The target is CheW, a coupling protein of bacterial chemotaxis, here from Pseudomonadota.

Target sequence: MLFMQFKIDDDRYVIEAKDIIEIVPFANLKRIPKAPPYVAGLLNYRGDTVPVIDVCFLMSEKLCEFKLSSRIALVNYKDDEGKLVCLGLLIEHLTETVRFDEKDFSNSGVALKDNPYLGKVVIDNNCIVQMVNIRKIIPEEAREILFNGSYSG

The starting design is a 69-residue minibinder: MKDFFAEYEKIDKNSLLVIDFGGHIFVFKVKDGKITFESVKKYYKKRYGEDLSPELESKILEALKLIKQ

Predicted starting complex, target first:
Amino acid sequence: MLFMQFKIDDDRYVIEAKDIIEIVPFANLKRIPKAPPYVAGLLNYRGDTVPVIDVCFLMSEKLCEFKLSSRIALVNYKDDEGKLVCLGLLIEHLTETVRFDEKDFSNSGVALKDNPYLGKVVIDNNCIVQMVNIRKIIPEEAREILFNGSYSG
Amino acid sequence: MKDFFAEYEKIDKNSLLVIDFGGHIFVFKVKDGKITFESVKKYYKKRYGEDLSPELESKILEALKLIKQ
Repeated sequence: MLFMQFKIDDDRYVIEAKDIIEIVPFANLKRIPKAPPYVAGLLNYRGDTVPVIDVCFLMSEKLCEFKLSSRIALVNYKDDEGKLVCLGLLIEHLTETVRFDEKDFSNSGVALKDNPYLGKVVIDNNCIVQMVNIRKIIPEEAREILFNGSYSG
Repeated sequence: MKDFFAEYEKIDKNSLLVIDFGGHIFVFKVKDGKITFESVKKYYKKRYGEDLSPELESKILEALKLIKQ
């Protein structure tokens, strides 16, 4: 299976490449007043308005820095009604591909209420690499903001 | 550090081509077949409503020579 890899504070994470539409350079976003802090804002993506989640903040409570290695991953997100919509993920260091076999993944043995997007793990060169589940990436509180705003592309 | 890569993946009957193009990473998904220039062109037109630029066209052709299906 092909993945895009990123790091947060030296912790390794992967997103399945099949769920990615395109990865674009970090760009200025329109802020959404009173949105949760992990909602980075709105991106003009090829004429469509796309909501963007700051994954660095979501996972570490530190905002993504404006760096050359910082990217916005445009992904297919399935909403609560099963509709596919475009979602942006703002991530630092999203620049590498890696390959793992599905059979090499195992359950982490840890499930926290506040990080349902963290999935199975694989060992690579004595390091733990963890899969991110796109379908669970948006906290429940933000789904109303994103869906009521009609941010689909 | 590489400035360009192309990756191929087959998922069931579908094929995936990932291309790094100048800091943009495109993911082409082709149903029921191999990745070809025509299938990538069709996917791009359907997804973005526009034709490939000459520069992106050239990179796709280069990537198709490098990948092994």

The site is made largely of strands. The binder's third strand runs along target residues Ile20 to Pro25, with binder Ile25 forming a backbone hydrogen bond to target Ile23. Its first strand meets target Met1, Leu2, Thr97 and Arg99, its second touches Leu2, Ala17 and Lys18, and the end of its helix approaches Glu22 and Arg46.

All structures and binding effects described here are inferred by computation, not observed in experiments. Each trial edits the baseline, the best design so far, and is compared with it.

Trial 1, Tyr8Glu in the binder's first strand, comes out behind in the prediction. Both residues hydrogen-bond to target Arg99 through the backbone, so the new acid adds no salt bridge. Binder Glu9 loses its hydrogen bond to target Met1, and binder His24 leaves target Pro25. Tyrosine, which suits strands well, may help position the binder without using its ring as a contact.

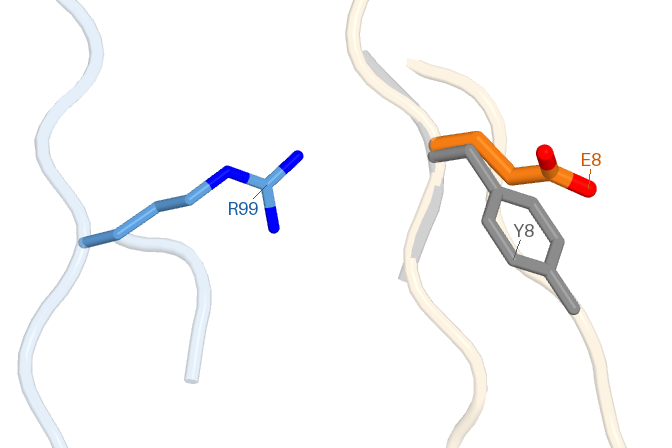
Tyr8Glu near target Arg99, with the old side chain in gray, the new one in orange and target residues in blue. Only one of the repeated predictions is pictured each time, with dashes for its possible hydrogen bonds; a bond that most other predictions lack is treated as absent in the text.

Trial 2 changes the next residue, Glu9Ile, and comes out far behind. Glu9 packs against target Met1 and Leu2, hydrogen-bonds to their backbone and forms a salt bridge with Arg99. Isoleucine can make none of these polar interactions, which may explain why the variant has no reliably predicted binding position.

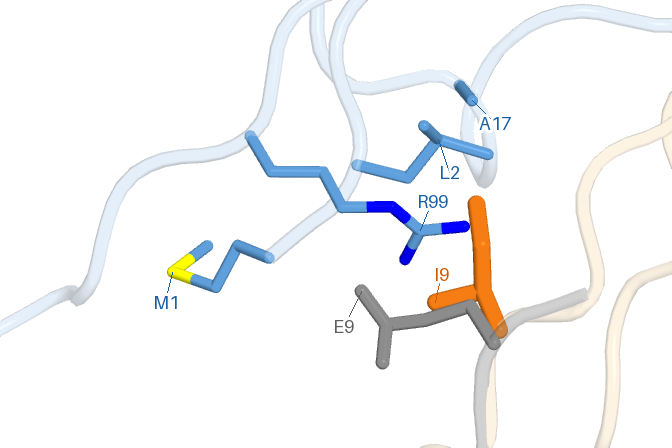
Glu9Ile laid onto the baseline's pose, with target Met1, Leu2, Ala17 and Arg99.

In trial 3, Phe26Tyr/Val40Ser falls far behind in the prediction. Phe26, in the third strand, rests against target Glu22, while Val40, in the helix, has no lasting target contact. The variant cannot be placed on the target with confidence. Both edits add polarity and could disturb the interface or the binder's own fold, but their effects cannot be separated.

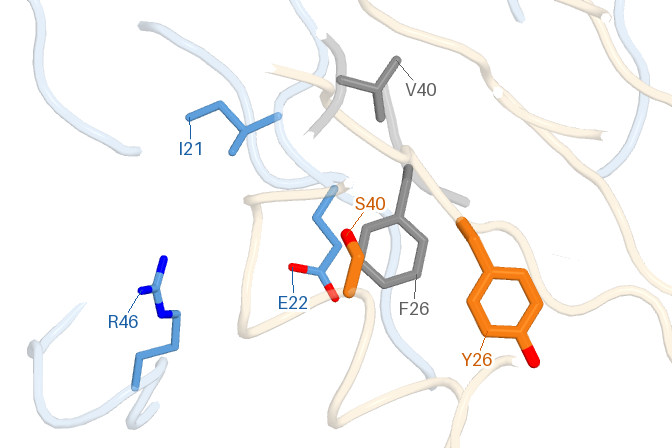
Phe26Tyr/Val40Ser, with target Ile21, Glu22 and Arg46.

Trial 4 pairs Leu16Phe with His24Gly and also ends far behind. Leu16, in the second strand, lies against target Ala17 and Lys18. His24, in the third, hydrogen-bonds to target Glu22 and touches Val24 and Pro25. No dependable pose emerges for the variant. The larger ring may crowd the first patch, or glycine may strip the second of contacts and loosen the strand.

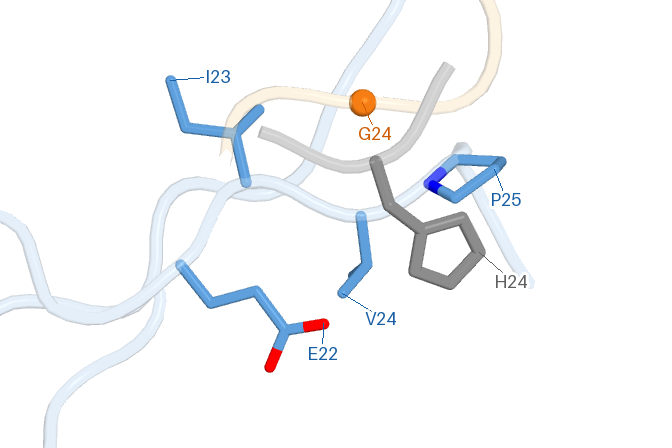
His24Gly laid onto the baseline's pose, with target Glu22, Ile23, Val24 and Pro25.

With Met1Phe/Gly23Met, trial 5 comes out ahead in the prediction. Binder position 1 has no consistent target contact before or after. At position 23, in the loop leading into the third strand, glycine's backbone hydrogen bond to target Arg71 gives way to methionine packing against Pro25 and Leu68, a natural match for a flexible nonpolar chain. Both edits enter the baseline.

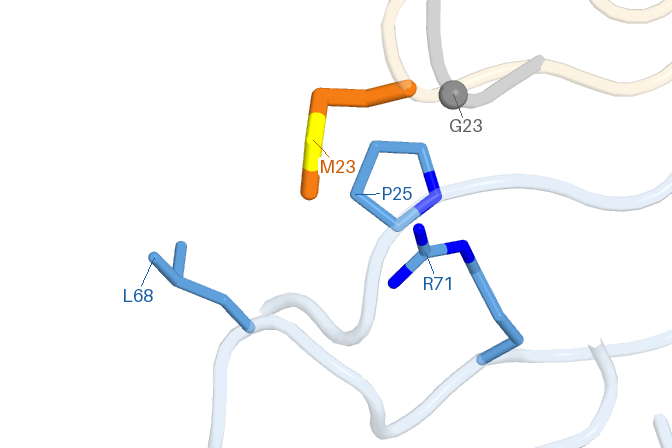
Gly23Met, with target Pro25, Leu68 and Arg71.

Trial 6, Met23Gly, comes out behind. The hydrogen bond to target Arg71 returns, as does one from binder Glu9 to target Met1, but the packing against Pro25 and Leu68 disappears. Because binder Phe1 stays in place, this reversal isolates the benefit of Met23. Covering that nonpolar patch appears to be worth more than the two hydrogen bonds.

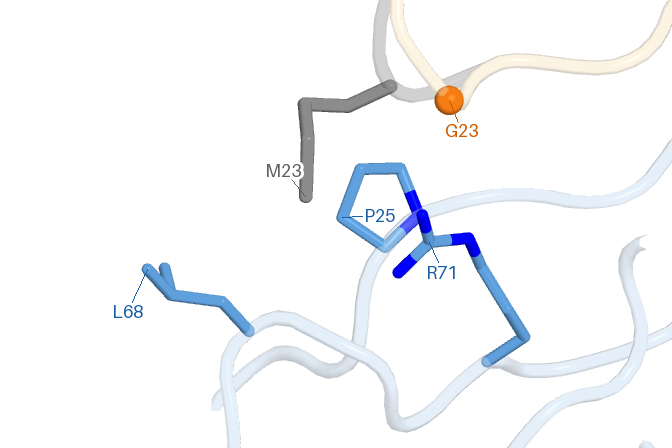
Met23Gly, with target Pro25, Leu68 and Arg71.

Ile11Glu, in trial 7, comes out level with the baseline. Ile11, in the first strand, packs against target Lys18, whereas glutamate only grazes Met1, Leu2 and Lys18 and forms no salt bridge. Binder Lys29 picks up contact with Lys18, perhaps offsetting the loss. The baseline keeps isoleucine.

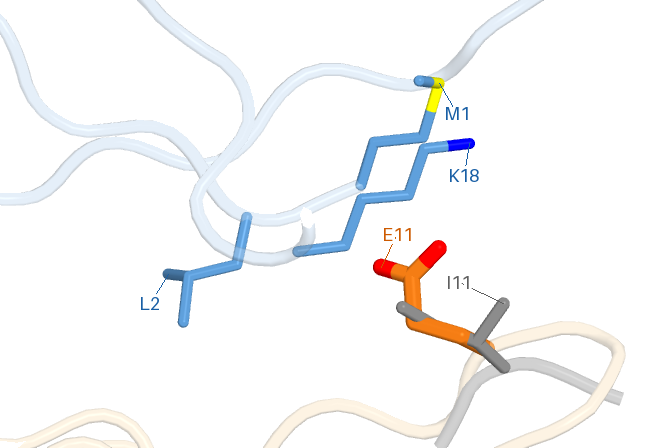
Ile11Glu, with target Met1, Leu2 and Lys18.

Trial 8 makes Val27Phe in the third strand, and the prediction puts it ahead. Valine touches only target Ile20 and Ile21, while phenylalanine also reaches Met4, Ala17, Glu22 and Ile23. The ring seems to fill a mostly hydrophobic pocket that valine leaves partly empty. The gain comes even though binder Glu9 loses its salt bridge to target Arg99 and binder Leu16 leaves target Lys18. Phe27 joins the baseline.

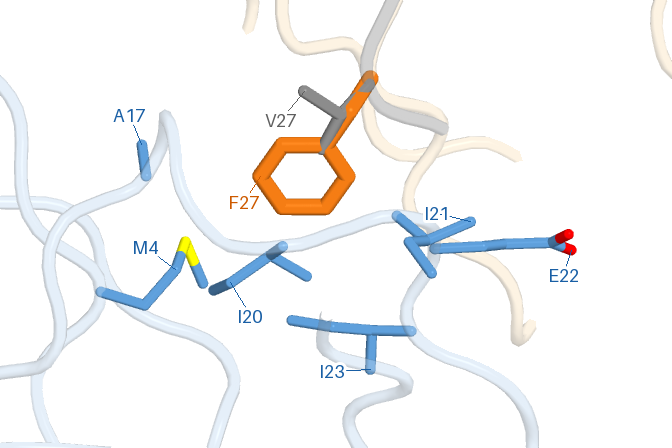
Val27Phe, with target Met4, Ala17, Ile20, Ile21, Glu22 and Ile23.

Trial 9, Glu9Ala/Phe26Glu, lands far behind. Alanine still touches target Leu2 but gives up glutamate's hydrogen bond to that residue's backbone and its contact with Met1. At binder position 26, a negative charge replaces the ring next to target Glu22, which is also negative. Lost hydrogen bonding and charge repulsion are both plausible causes, and this trial cannot distinguish them.

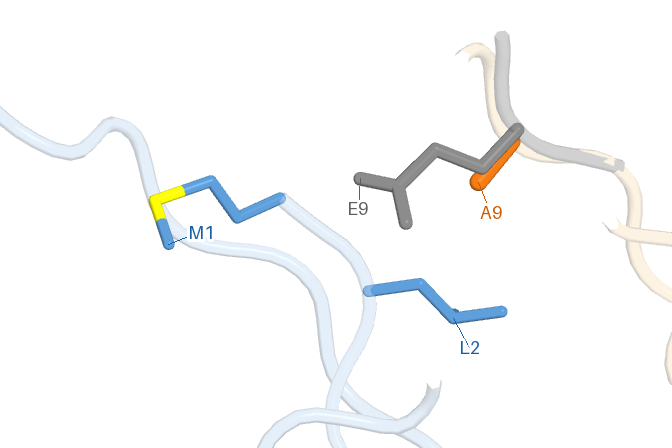
Glu9Ala, with target Met1 and Leu2.

The prediction for trial 10, His24Arg, is about even with the baseline. Arginine turns the hydrogen bond with target Glu22 into a salt bridge but loses histidine's packing against Val24 and Pro25. Elsewhere, binder Arg47 gains a hydrogen bond to target Tyr45, and binder Glu50 loses its salt bridge to target Arg46. The gains and losses seem to cancel, and His24 stays.

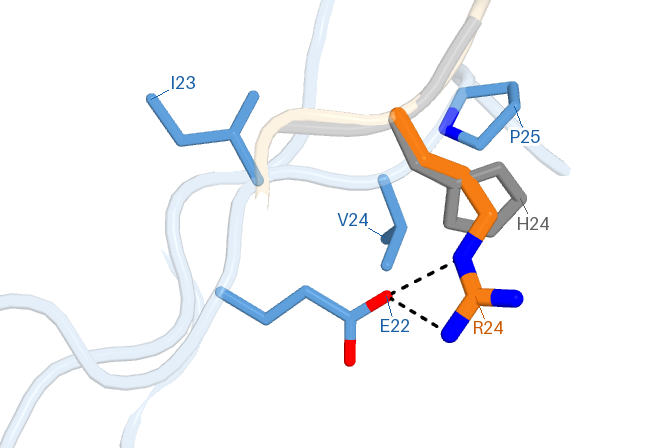
His24Arg, with target Glu22, Ile23, Val24 and Pro25.

In trial 11, Glu7Thr/Glu50His comes out far behind. Glu7, in the first strand, packs against target Leu2 and Thr97, hydrogen-bonds to Thr97 and forms a salt bridge with Arg99. Threonine retains only the Leu2 contact. In the loop after the helix, histidine merely brushes target Arg46, where Glu50 makes a salt bridge. Two charge pairs thus go at once, along with neighboring first-strand contacts, and a renewed bridge from binder Glu9 to Arg99 does not compensate. Neither edit can be blamed alone.

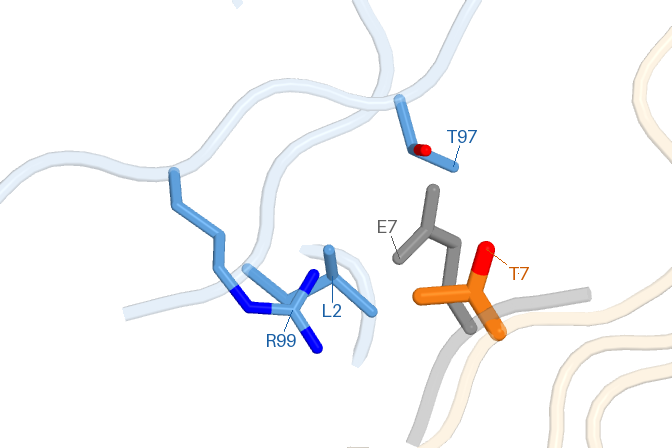
Glu7Thr, with target Leu2, Thr97 and Arg99.

Trial 12, Phe27Tyr, drops far behind in the prediction. Tyrosine touches the same target residues as phenylalanine, so the contacts alone do not explain the size of the drop. A likely reason is that the added hydroxyl sits in the hydrophobic pocket, where it lacks room or sheds water without finding a hydrogen-bond partner.

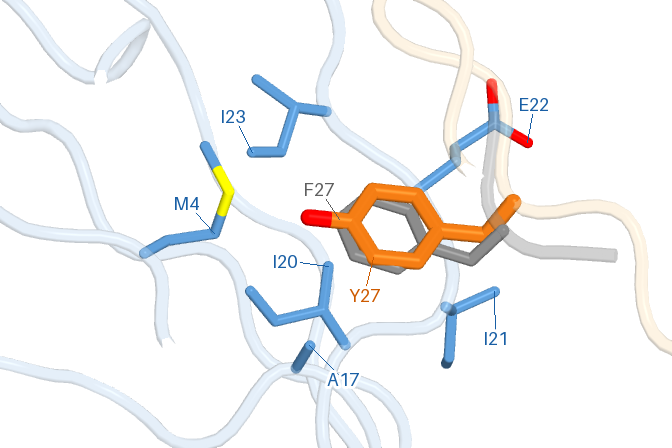
Phe27Tyr, with target Met4, Ala17, Ile20, Ile21, Glu22 and Ile23.

Phe5Ala leaves the prediction essentially unchanged in trial 13. Removing this first-strand ring ends its contact with target Thr97, but binder Phe4 takes over there and binder Phe1 reaches target Glu96. The ring appears dispensable when its neighbors can stand in. With nothing gained, the baseline retains Phe5.

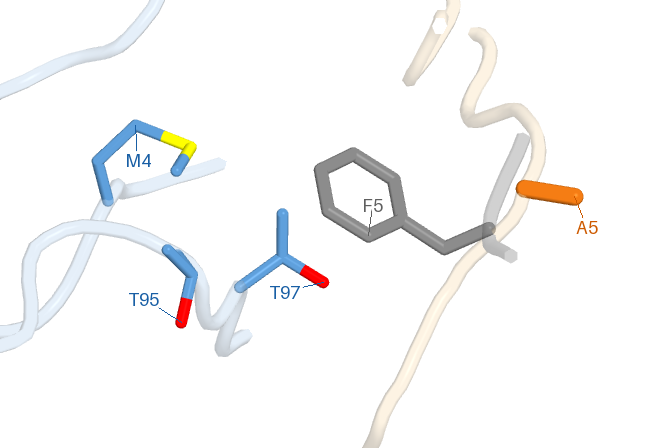
Phe5Ala, with target Met4, Thr95 and Thr97.

Trial 14, Ser39Thr, comes out level. Neither residue at this helix position keeps contact with the target, so the extra methyl group has no evident role in the interface. The edit is not carried forward.

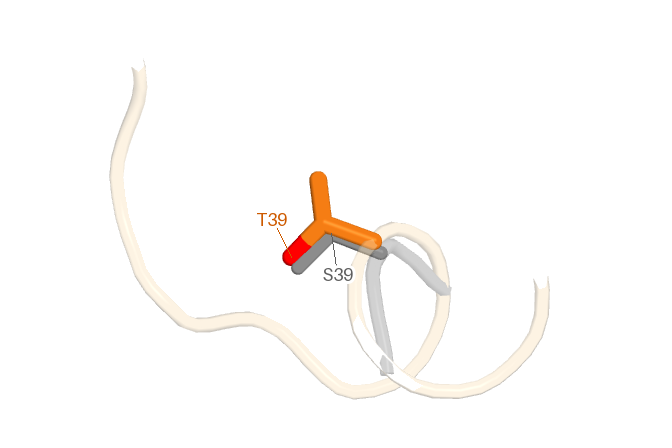
Ser39Thr, with no target residue near enough to be drawn.

Trial 15 combines Phe5Leu with Phe27Met and comes out behind in the prediction. Leucine preserves the contact with target Thr97. Methionine still meets target Met4, Ile20, Ile21 and Ile23, but misses Ala17 and Glu22. Since binder position 5 tolerates even alanine, a less completely filled pocket is the likelier cause, though Phe27Met is not tested alone.

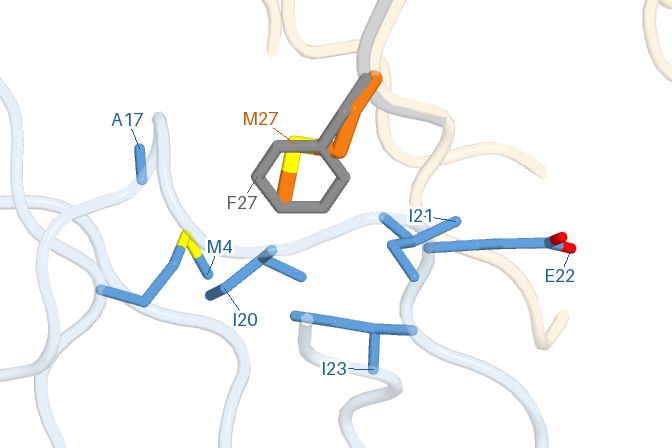
Phe27Met, with target Met4, Ala17, Ile20, Ile21, Glu22 and Ile23.

With Leu16Lys, trial 16 finishes far behind. Leucine sits against target Ala17, and the lysine variant has no convincing predicted placement. The edit puts a positive charge at a nonpolar contact close to target Lys18, so charge burial or repulsion may be responsible.

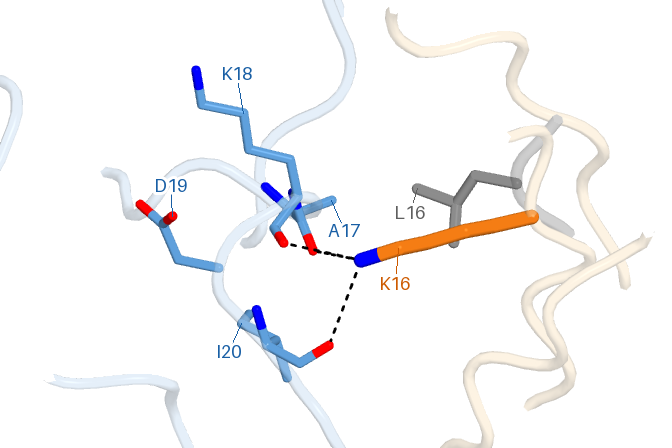
Leu16Lys, with target Ala17, Lys18, Asp19 and Ile20.

Trial 17, Tyr8Asp, comes out far behind in the prediction. The backbone hydrogen bond to target Arg99 is lost, and aspartate makes only slight contact with Lys18. Binder Phe5 and Glu7 lose contacts too, suggesting that the first strand shifts. Aspartate is a poorer strand former than glutamate, which may be why it costs more than Tyr8Glu does.

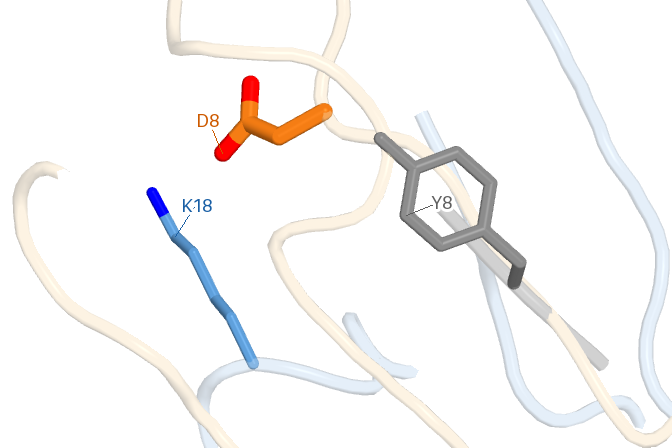
Tyr8Asp, with the earlier binder laid onto the new pose and target Lys18 drawn.

The best design overall is the baseline from trial 8, carrying Met1Phe/Gly23Met/Val27Phe. It comes out far ahead of the starting design in the prediction, and its interface is modelled with confidence.

Final sequence: FKDFFAEYEKIDKNSLLVIDFGMHIFFFKVKDGKITFESVKKYYKKRYGEDLSPELESKILEALKLIKQ

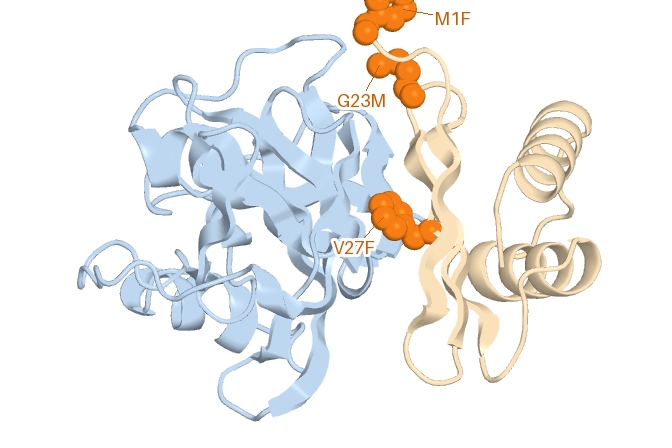
The final complex, with the target in pale blue, the binder in pale orange and the side chains that differ from the start as orange spheres.

Against CheW, the predictions favor a binder strand paired with target Ile23 and supported by nonpolar side chains. Binder position 27 does best with phenylalanine in the pocket around target Met4, Ala17, Ile20, Ile21 and Ile23. Position 23 benefits from methionine against target Pro25 and Leu68, and position 16 suits leucine against Ala17. Among the polar contacts, the predictions favor binder Glu9 at the target's N-terminal backbone, Tyr8 in the strand beside target Arg99, and histidine or arginine at position 24 facing target Glu22. Binder Glu7, Phe26 and Glu50 are also worth keeping, although that evidence comes only from paired edits. Positions 5, 11 and 39 tolerate the single edits tried.

The predictions argue against a hydroxyl on the ring at binder position 27, lysine at 16, an acid at 8 and a nonpolar replacement at 9. Less certainly, they also disfavor a negative charge beside target Glu22.